# Side-chain chemistry at a minibinder interface with a DUF1579 protein

A binder for this site on the DUF1579 domain-containing protein from Pseudomonadota faces two kinds of chemistry. The target's strands present methionines and aromatic rings, while the neighbouring loops mix nonpolar side chains with many carboxylates. Covering the hydrophobic surface releases water, but burying an acid without a polar partner is costly. All structures and binding outcomes described here are computed, and none has been measured.

Target sequence: MTIKAMMAGVALLAMSGTAFAEDSEEIMARLAALEGEWMLLDENGEVTDIVASTFRITASGSTLMERMFPDSPDGYEMLNVYHIDGDRVLMTHYCSAGNQPRLSAISTDEDRLSWEMESITNLSNPGDDHMHQAEFVFHGDDRLTTHWNSMSDGELSDESATFELQRRQ

Starting sequence of the 76-residue minibinder: DEDERERILERIYEYLAENADLIFFFKDEEEEERFAEPLVAELREDGFPDDDIDYLYRIIMVLIKAFKFFGRFRRD

Co-folded model of the target and the binder:
Amino acid sequence: MTIKAMMAGVALLAMSGTAFAEDSEEIMARLAALEGEWMLLDENGEVTDIVASTFRITASGSTLMERMFPDSPDGYEMLNVYHIDGDRVLMTHYCSAGNQPRLSAISTDEDRLSWEMESITNLSNPGDDHMHQAEFVFHGDDRLTTHWNSMSDGELSDESATFELQRRQ
Amino acid sequence: DEDERERILERIYEYLAENADLIFFFKDEEEEERFAEPLVAELREDGFPDDDIDYLYRIIMVLIKAFKFFGRFRRD
Repeated sequence: MTIKAMMAGVALLAMSGTAFAEDSEEIMARLAALEGEWMLLDENGEVTDIVASTFRITASGSTLMERMFPDSPDGYEMLNVYHIDGDRVLMTHYCSAGNQPRLSAISTDEDRLSWEMESITNLSNPGDDHMHQAEFVFHGDDRLTTHWNSMSDGELSDESATFELQRRQ
Repeated sequence: DEDERERILERIYEYLAENADLIFFFKDEEEEERFAEPLVAELREDGFPDDDIDYLYRIIMVLIKAFKFFGRFRRD
């Protein structure tokens, strides 16, 4: 196999046969690039005056803190806190349910991060509602789509949320 | 203009807070639209032009959908 064939084979495997992979530092770098304010888009894709999320790097650069709907009334603002744990990237979600799902990132390609719950604190009953899955879809540096799913009665709910976000310029 | 939009957004947030427990039970968009009607009427009575009313509809519908999903987890 020539060097040209090896380069072509590697590229083909990376795109078609070999699983795309990022280490935790690369994943965290994609998340850290979200720092700033993100405006919610309406159903027509037009920007609104709603701040959907703010992201701020803190804890000496180790942590990304997200405030969801930070201007909203009491009970609607939520937090997501992101950090590395060895070879994983974790997010802990804080919402009105009062439990704290912790999700780990799964990097499926350069434009997506999927999140699956790996643990939860303060789940009083196994059937109580809680967030379970999320997905971030990156559209360049200034557009983001987020998807959120939950569990109810131990099963994935049919209901989900999708937010279309644009970085405030 | 910007001052009016800020006032409308603040009023929308106040309206959502005043009715927080109701949002979680809307079964379809028709109920969501009916929820917005008293606020629309309030703004019309106060003399807000059609452009402001259209703005209110856009914003409150987006917020209702977002908060309905997460708000159903609320514990009183």

The starting binder engages the target mainly through helix 3 and the following loop, with support from helix 1. Each variant is made from, and compared with, the best design so far, called the parent sequence.

## Y13T and R58W

If Y13T and R58W are applied to the binder, predicted binding falls sharply. In the parent sequence, Y13 of helix 1 lies against target D71, S72 and P73, while R58 of helix 3 forms a salt bridge with target D42 and a hydrogen bond to the backbone of target V47. Threonine lacks the ring's reach, and tryptophan replaces a flexible cation with rigid bulk. The variant cannot be placed reliably on the target, and either change could be responsible.

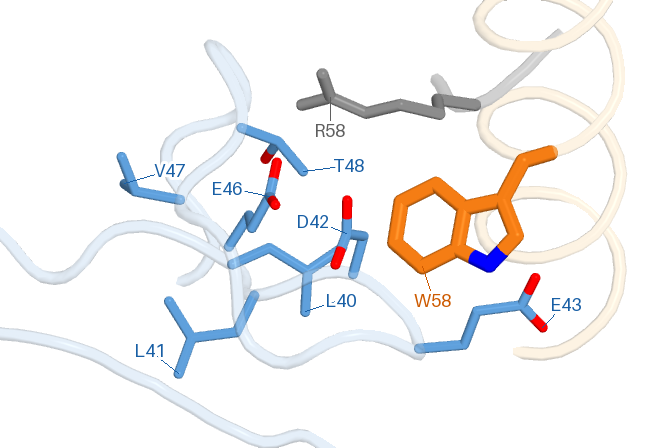
Binder R58W, with the old side chain in gray and the new in orange, near target D42, E46 and V47 in blue. Here and below, any dashes link polar atoms that lie close in one sampled model; the text goes by what most predictions agree on, which may be fewer bonds.

## Y55L and R58H

Y55L and R58H together give what is predicted to be a poorer binder than the parent sequence. Binder Y55, on helix 3, rests against target D49 and hydrogen-bonds to it, a bond the leucine side chain cannot make. Histidine is shorter than arginine and mostly neutral, so it is less suited to pairing with target D42. Weakening both polar links may explain the decline, though no dependable pose is available to check this.

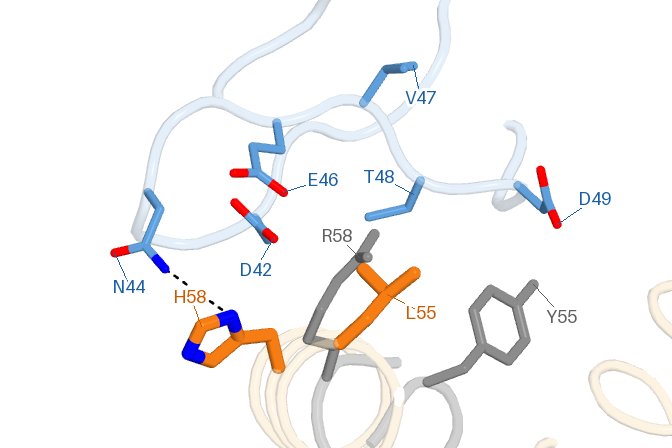
Binder R58H and Y55L beside target D42, V47 and D49.

## L63E and R74V

The L63E/R74V variant's computed affinity sinks far below that of the parent sequence. Binder L63, on helix 3, covers target I50, and R74 in the terminal loop lies against target S96, hydrogen-bonding through backbone. The new binding geometry is unresolved. A carboxylate against isoleucine plausibly costs hydration with nothing in return, although the shorter valine may also contribute.

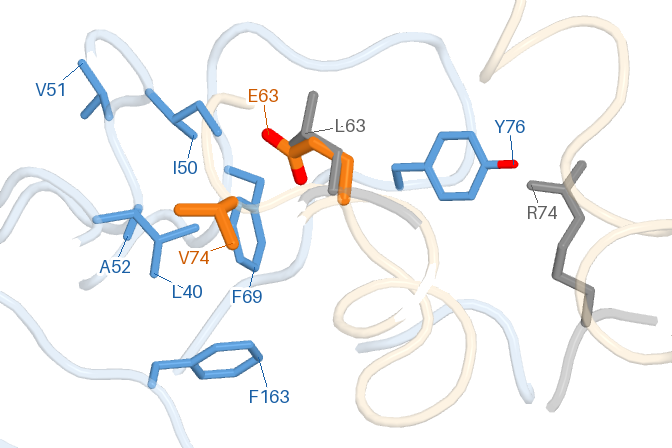
Binder R74V and L63E, overlaid on the parent's pose, with target I50, F69 and Y76.

## Y13R and F67P

The expected effect of Y13R and F67P is much weaker binding. Both remove rings from around one target loop: binder Y13 meets target D71, S72 and P73, and binder F67, on helix 3, meets target F69, S72 and Y76. No convincing complex emerges. Lost aromatic packing is a reasonable explanation, and proline at this position may also distort the helix.

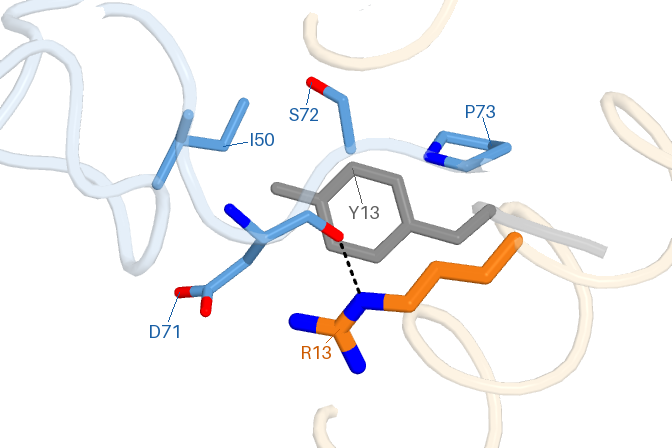
Binder Y13R beside target D71, S72 and P73.

## V62E and K65R

If V62E and K65R are applied to helix 3, predicted binding stays about level. Binder V62 touches target L40, D42 and I50. Glutamate keeps only the D42 contact and adds a hydrogen bond to the backbone of target E43, close to that residue's like charge. Binder R65 forms a salt bridge with the same E43, which lysine only grazes. The polar gains may offset the lost packing, and the starting design remains the parent sequence.

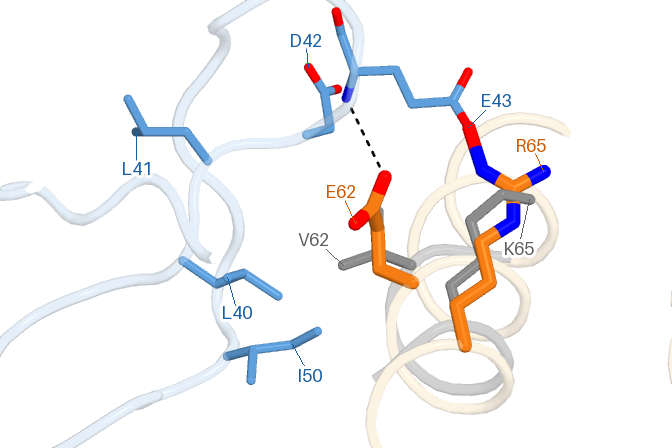
Binder V62E and K65R with target L40, D42, E43 and I50.

## I59V, A66K, F69K and F70L

I59V, A66K, F69K and F70L make a poorer predicted binder than the parent sequence. Along helix 3, binder I59 contacts target T48 and I50, and binder A66 faces target F69 and F163. The binder's own F69 and F70 cover the patch around target M131 and W148. Lysines seem ill suited to so nonpolar a surface, but without a trustworthy pose or separate variants, no single substitution can be blamed.

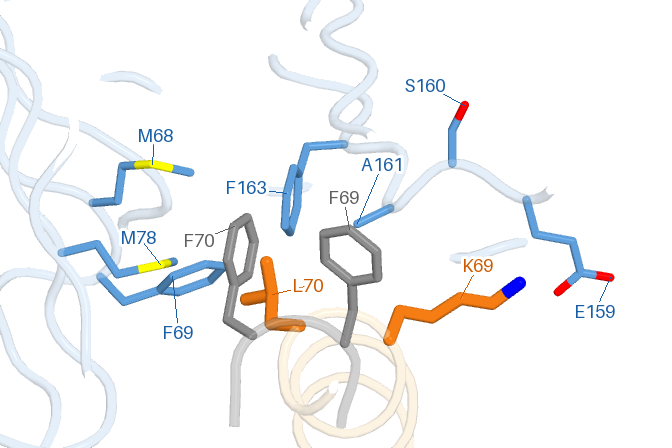
Binder F70L and F69K near target M68, M78, E159 and F163.

## L9V and V62A

The L9V/V62A variant's modelled affinity rises above that of the parent sequence. On helix 1, L9 only brushes target D49, whereas V9 settles against target D49 and I50. Binder A62 gives up valine's packing and retains a faint contact with target L40. Elsewhere, binder Y55 gains a hydrogen bond to the backbone of target D49, and binder L63 and F73 reach target F69 and C95, respectively, while binder R72 loses its packing against target E159. Smaller side chains may let the helices seat more closely. Both substitutions are carried forward.

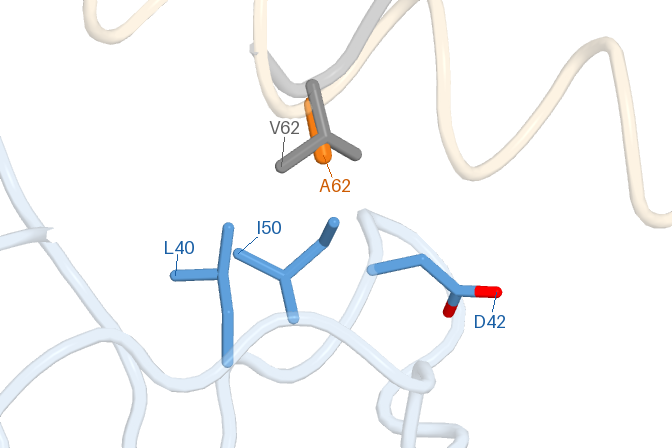
Binder V62A with target L40, D42 and I50.

## K65P and F70L

The predicted effect of K65P and F70L is stronger binding. Neither lysine nor proline at binder position 65 holds a lasting target contact. Binder F70 lies against target M68, M78, M131, W148 and F163, whereas L70 keeps M78 and meets target F69 and Y76. The binder shifts, bringing its A62 against target D42 and its V9 away from target I50. Leucine preserves hydrophobic character and proline may reshape helix 3, but the contacts do not clearly explain the gain. Both enter the parent sequence.

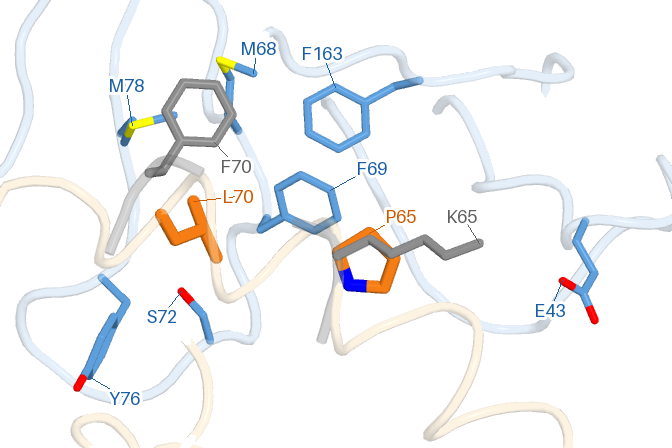
Binder F70L and K65P with target E43, F69, Y76 and M78.

## L63W, R72W, F73L and R74E

If L63W, R72W, F73L and R74E are applied, computed binding drops steeply. In the parent sequence, R72 bonds to target S150 and E159, F73 sits among target C95, A97, D129, H130 and S150, and R74 lies along target Y76 and S96. The substitutions remove both cations and shrink the side chain between them, while tryptophan at binder position 63 could crowd target I50. With no reliable pose, these explanations remain conjecture.

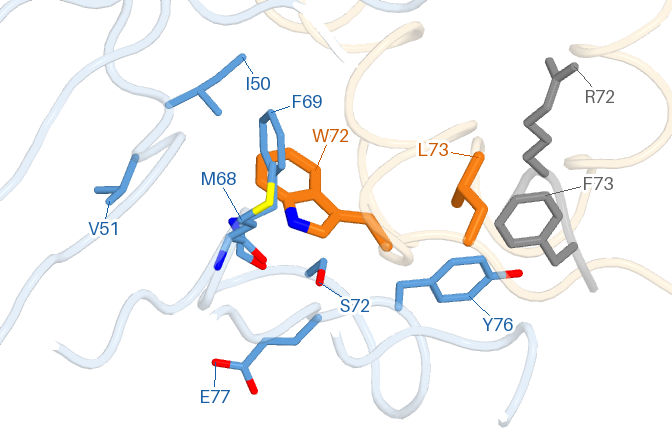
Binder R72W and F73L, overlaid on the parent's pose, with target M68, F69 and Y76.

## A66L and R72H

A66L and R72H yield a binder expected to be poorer than the parent sequence. Binder L66 touches the same target rings as alanine, F69 and F163, so its bulk finds no new partner. Binder H72 loses arginine's hydrogen bond to target S150 and salt bridge with target E159, merely skimming the surface. Either crowding or the lost polar bonds could account for the result.

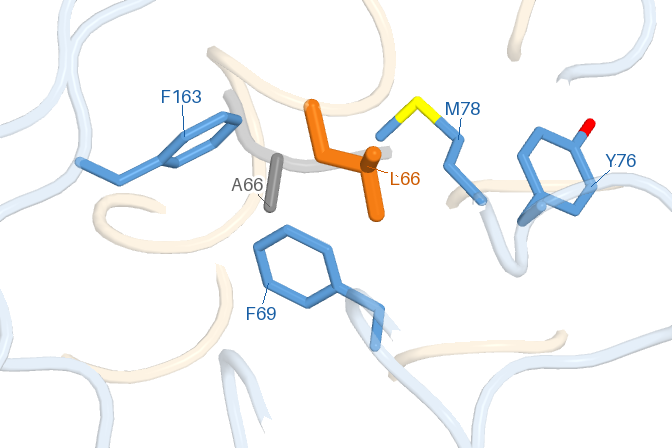
Binder A66L among target F69, Y76, M78 and F163.

## Y13K, R58Y, F69R and R74I

With Y13K, R58Y, F69R and R74I, predicted affinity falls far below that of the parent sequence. Binder F69 nestles among target M78, M131, W148, A161 and F163, where arginine's charge would probably be poorly solvated. The other substitutions remove the ring beside target P73, the cation paired with target D42 and the arginine along target Y76. The variant's placement is uncertain, and these costs cannot be separated.

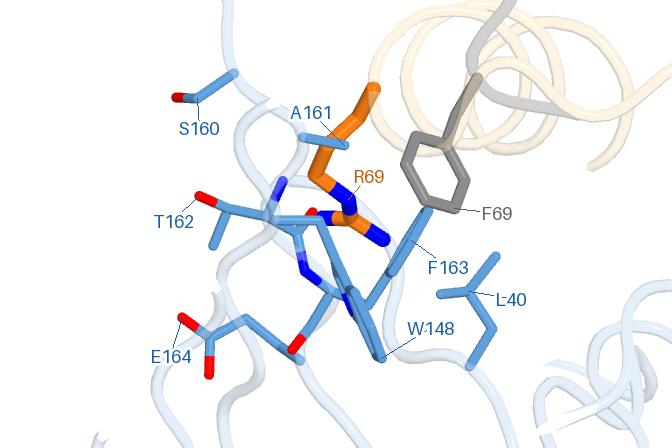
Binder F69R, overlaid on the parent's pose, with target W148, A161 and F163.

## A17Y and F69M

The modelled effect of A17Y and F69M is weaker binding. On helix 1, Y17 keeps alanine's contact with target P73 and adds target Y76, while binder M69 touches the same hydrophobic residues as phenylalanine. These direct contacts do not explain the loss. A flexible methionine may fill the patch less well than a ring, or tyrosine may displace its neighbours, since binder F67 leaves target P73 and binder L70 leaves target F69.

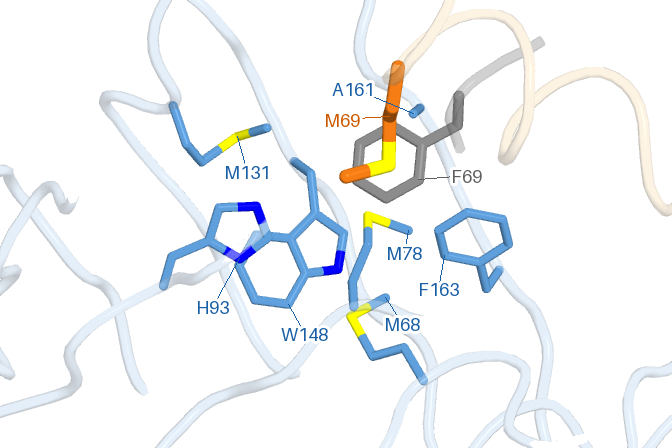
Binder F69M among target M78, M131, W148 and F163.

## Y13F, R58L, L63Q and F67Y

If Y13F, R58L, L63Q and F67Y are applied, binding is predicted to weaken greatly. The aromatic exchanges remove a hydroxyl near target D71 and add one near target P73 and Y76. Leucine cannot pair with target D42, and glutamine replaces the leucine covering target I50 with a polar amide. No credible pose results, but the outcome is consistent with a preference for leucine at binder position 63.

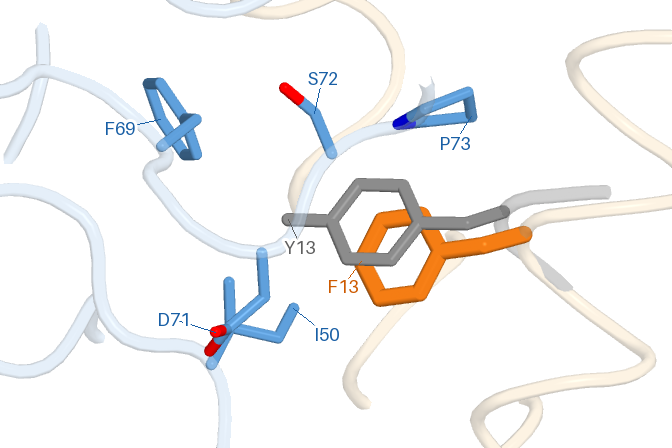
Binder Y13F, overlaid on the parent's pose, beside target D71, S72 and P73.

## R58K and F73E

R58K and F73E produce a poorer computed binder than the parent sequence. Binder K58 keeps the hydrogen bond to the backbone of target V47 and moves its salt bridge from target D42 to E46. Binder E73 surrenders phenylalanine's packing and only grazes target S96, A97 and M131. Exchanging a ring beside target D129 for another acid seems the likelier cause, though it is not tested alone.

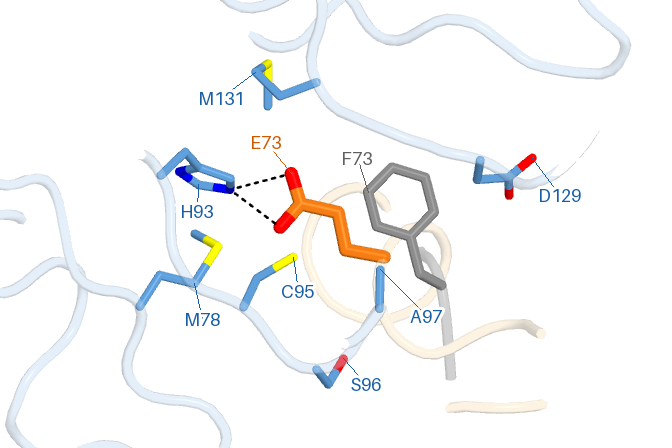
Binder F73E with target C95, S96, A97 and D129.

## E6R, E10L, R58H and G71L

With E6R, E10L, R58H and G71L, predicted affinity climbs above that of the parent sequence. Neither helix 1 glutamate has a persistent target contact, but R6 forms a salt bridge with target D71 and L10 rests against that same residue. On helix 3, L71 packs against target Y76, which glycine hardly reaches. Binder H58 loses arginine's bonds to target D42 and V47, so those bonds are dispensable in this setting. The new contacts and reduced negative charge plausibly outweigh their loss, and all four substitutions are kept.

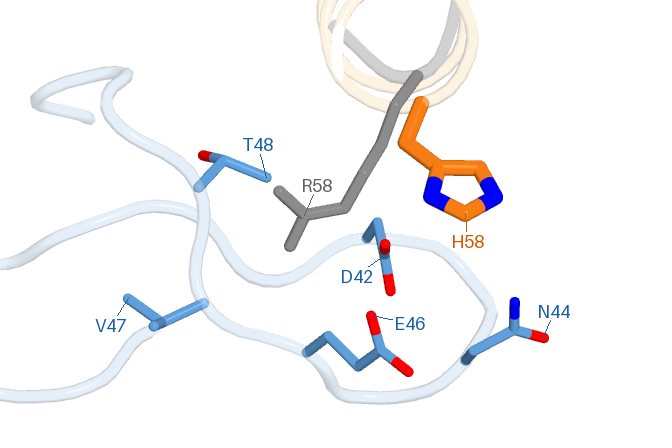
Binder R58H near target D42, N44 and E46.

## The resulting design

The best design carries E6R, L9V, E10L, R58H, V62A, K65P, F70L and G71L. It is predicted to bind far better than the starting design, through a confidently modelled interface.

Final sequence: DEDERRRIVLRIYEYLAENADLIFFFKDEEEEERFAEPLVAELREDGFPDDDIDYLYHIIMALIPAFKFLLRFRRD

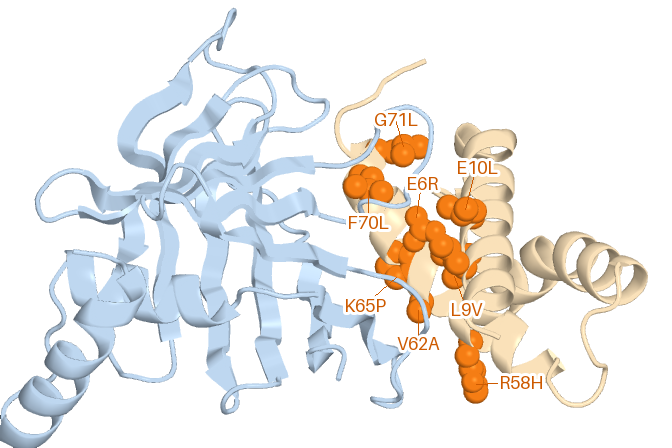
The whole final complex, with the target in pale blue, the binder in pale orange and side chains that differ from the start as orange spheres.

## What the target asks of a binder

The predictions favor a hydrophobic face along helix 3 and the following loop. Phenylalanine suits binder position 69, over target M78, M131, W148 and F163, and position 73, beside target C95 and H130. Aliphatic residues at binder positions 59 and 63 cover target I50, while binder Y13, F67, L70 and L71 surround the loop bearing target P73 and Y76. Alanine suffices at binder positions 62 and 66.

At the rim, the predictions favor partners for polar groups: binder R5 and Y55 for target D49, binder R6 for target D71, and binder R72, which in the final design hydrogen-bonds to target H93. Binder position 58 need not keep its salt bridge.

Because every variant combines substitutions, preferences at single positions remain inferences. With that limit, the predictions argue against charge at binder positions 63, 66, 69 and 73, added bulk at 63 or 66, and replacement of binder Y13, F67, R72 or R74.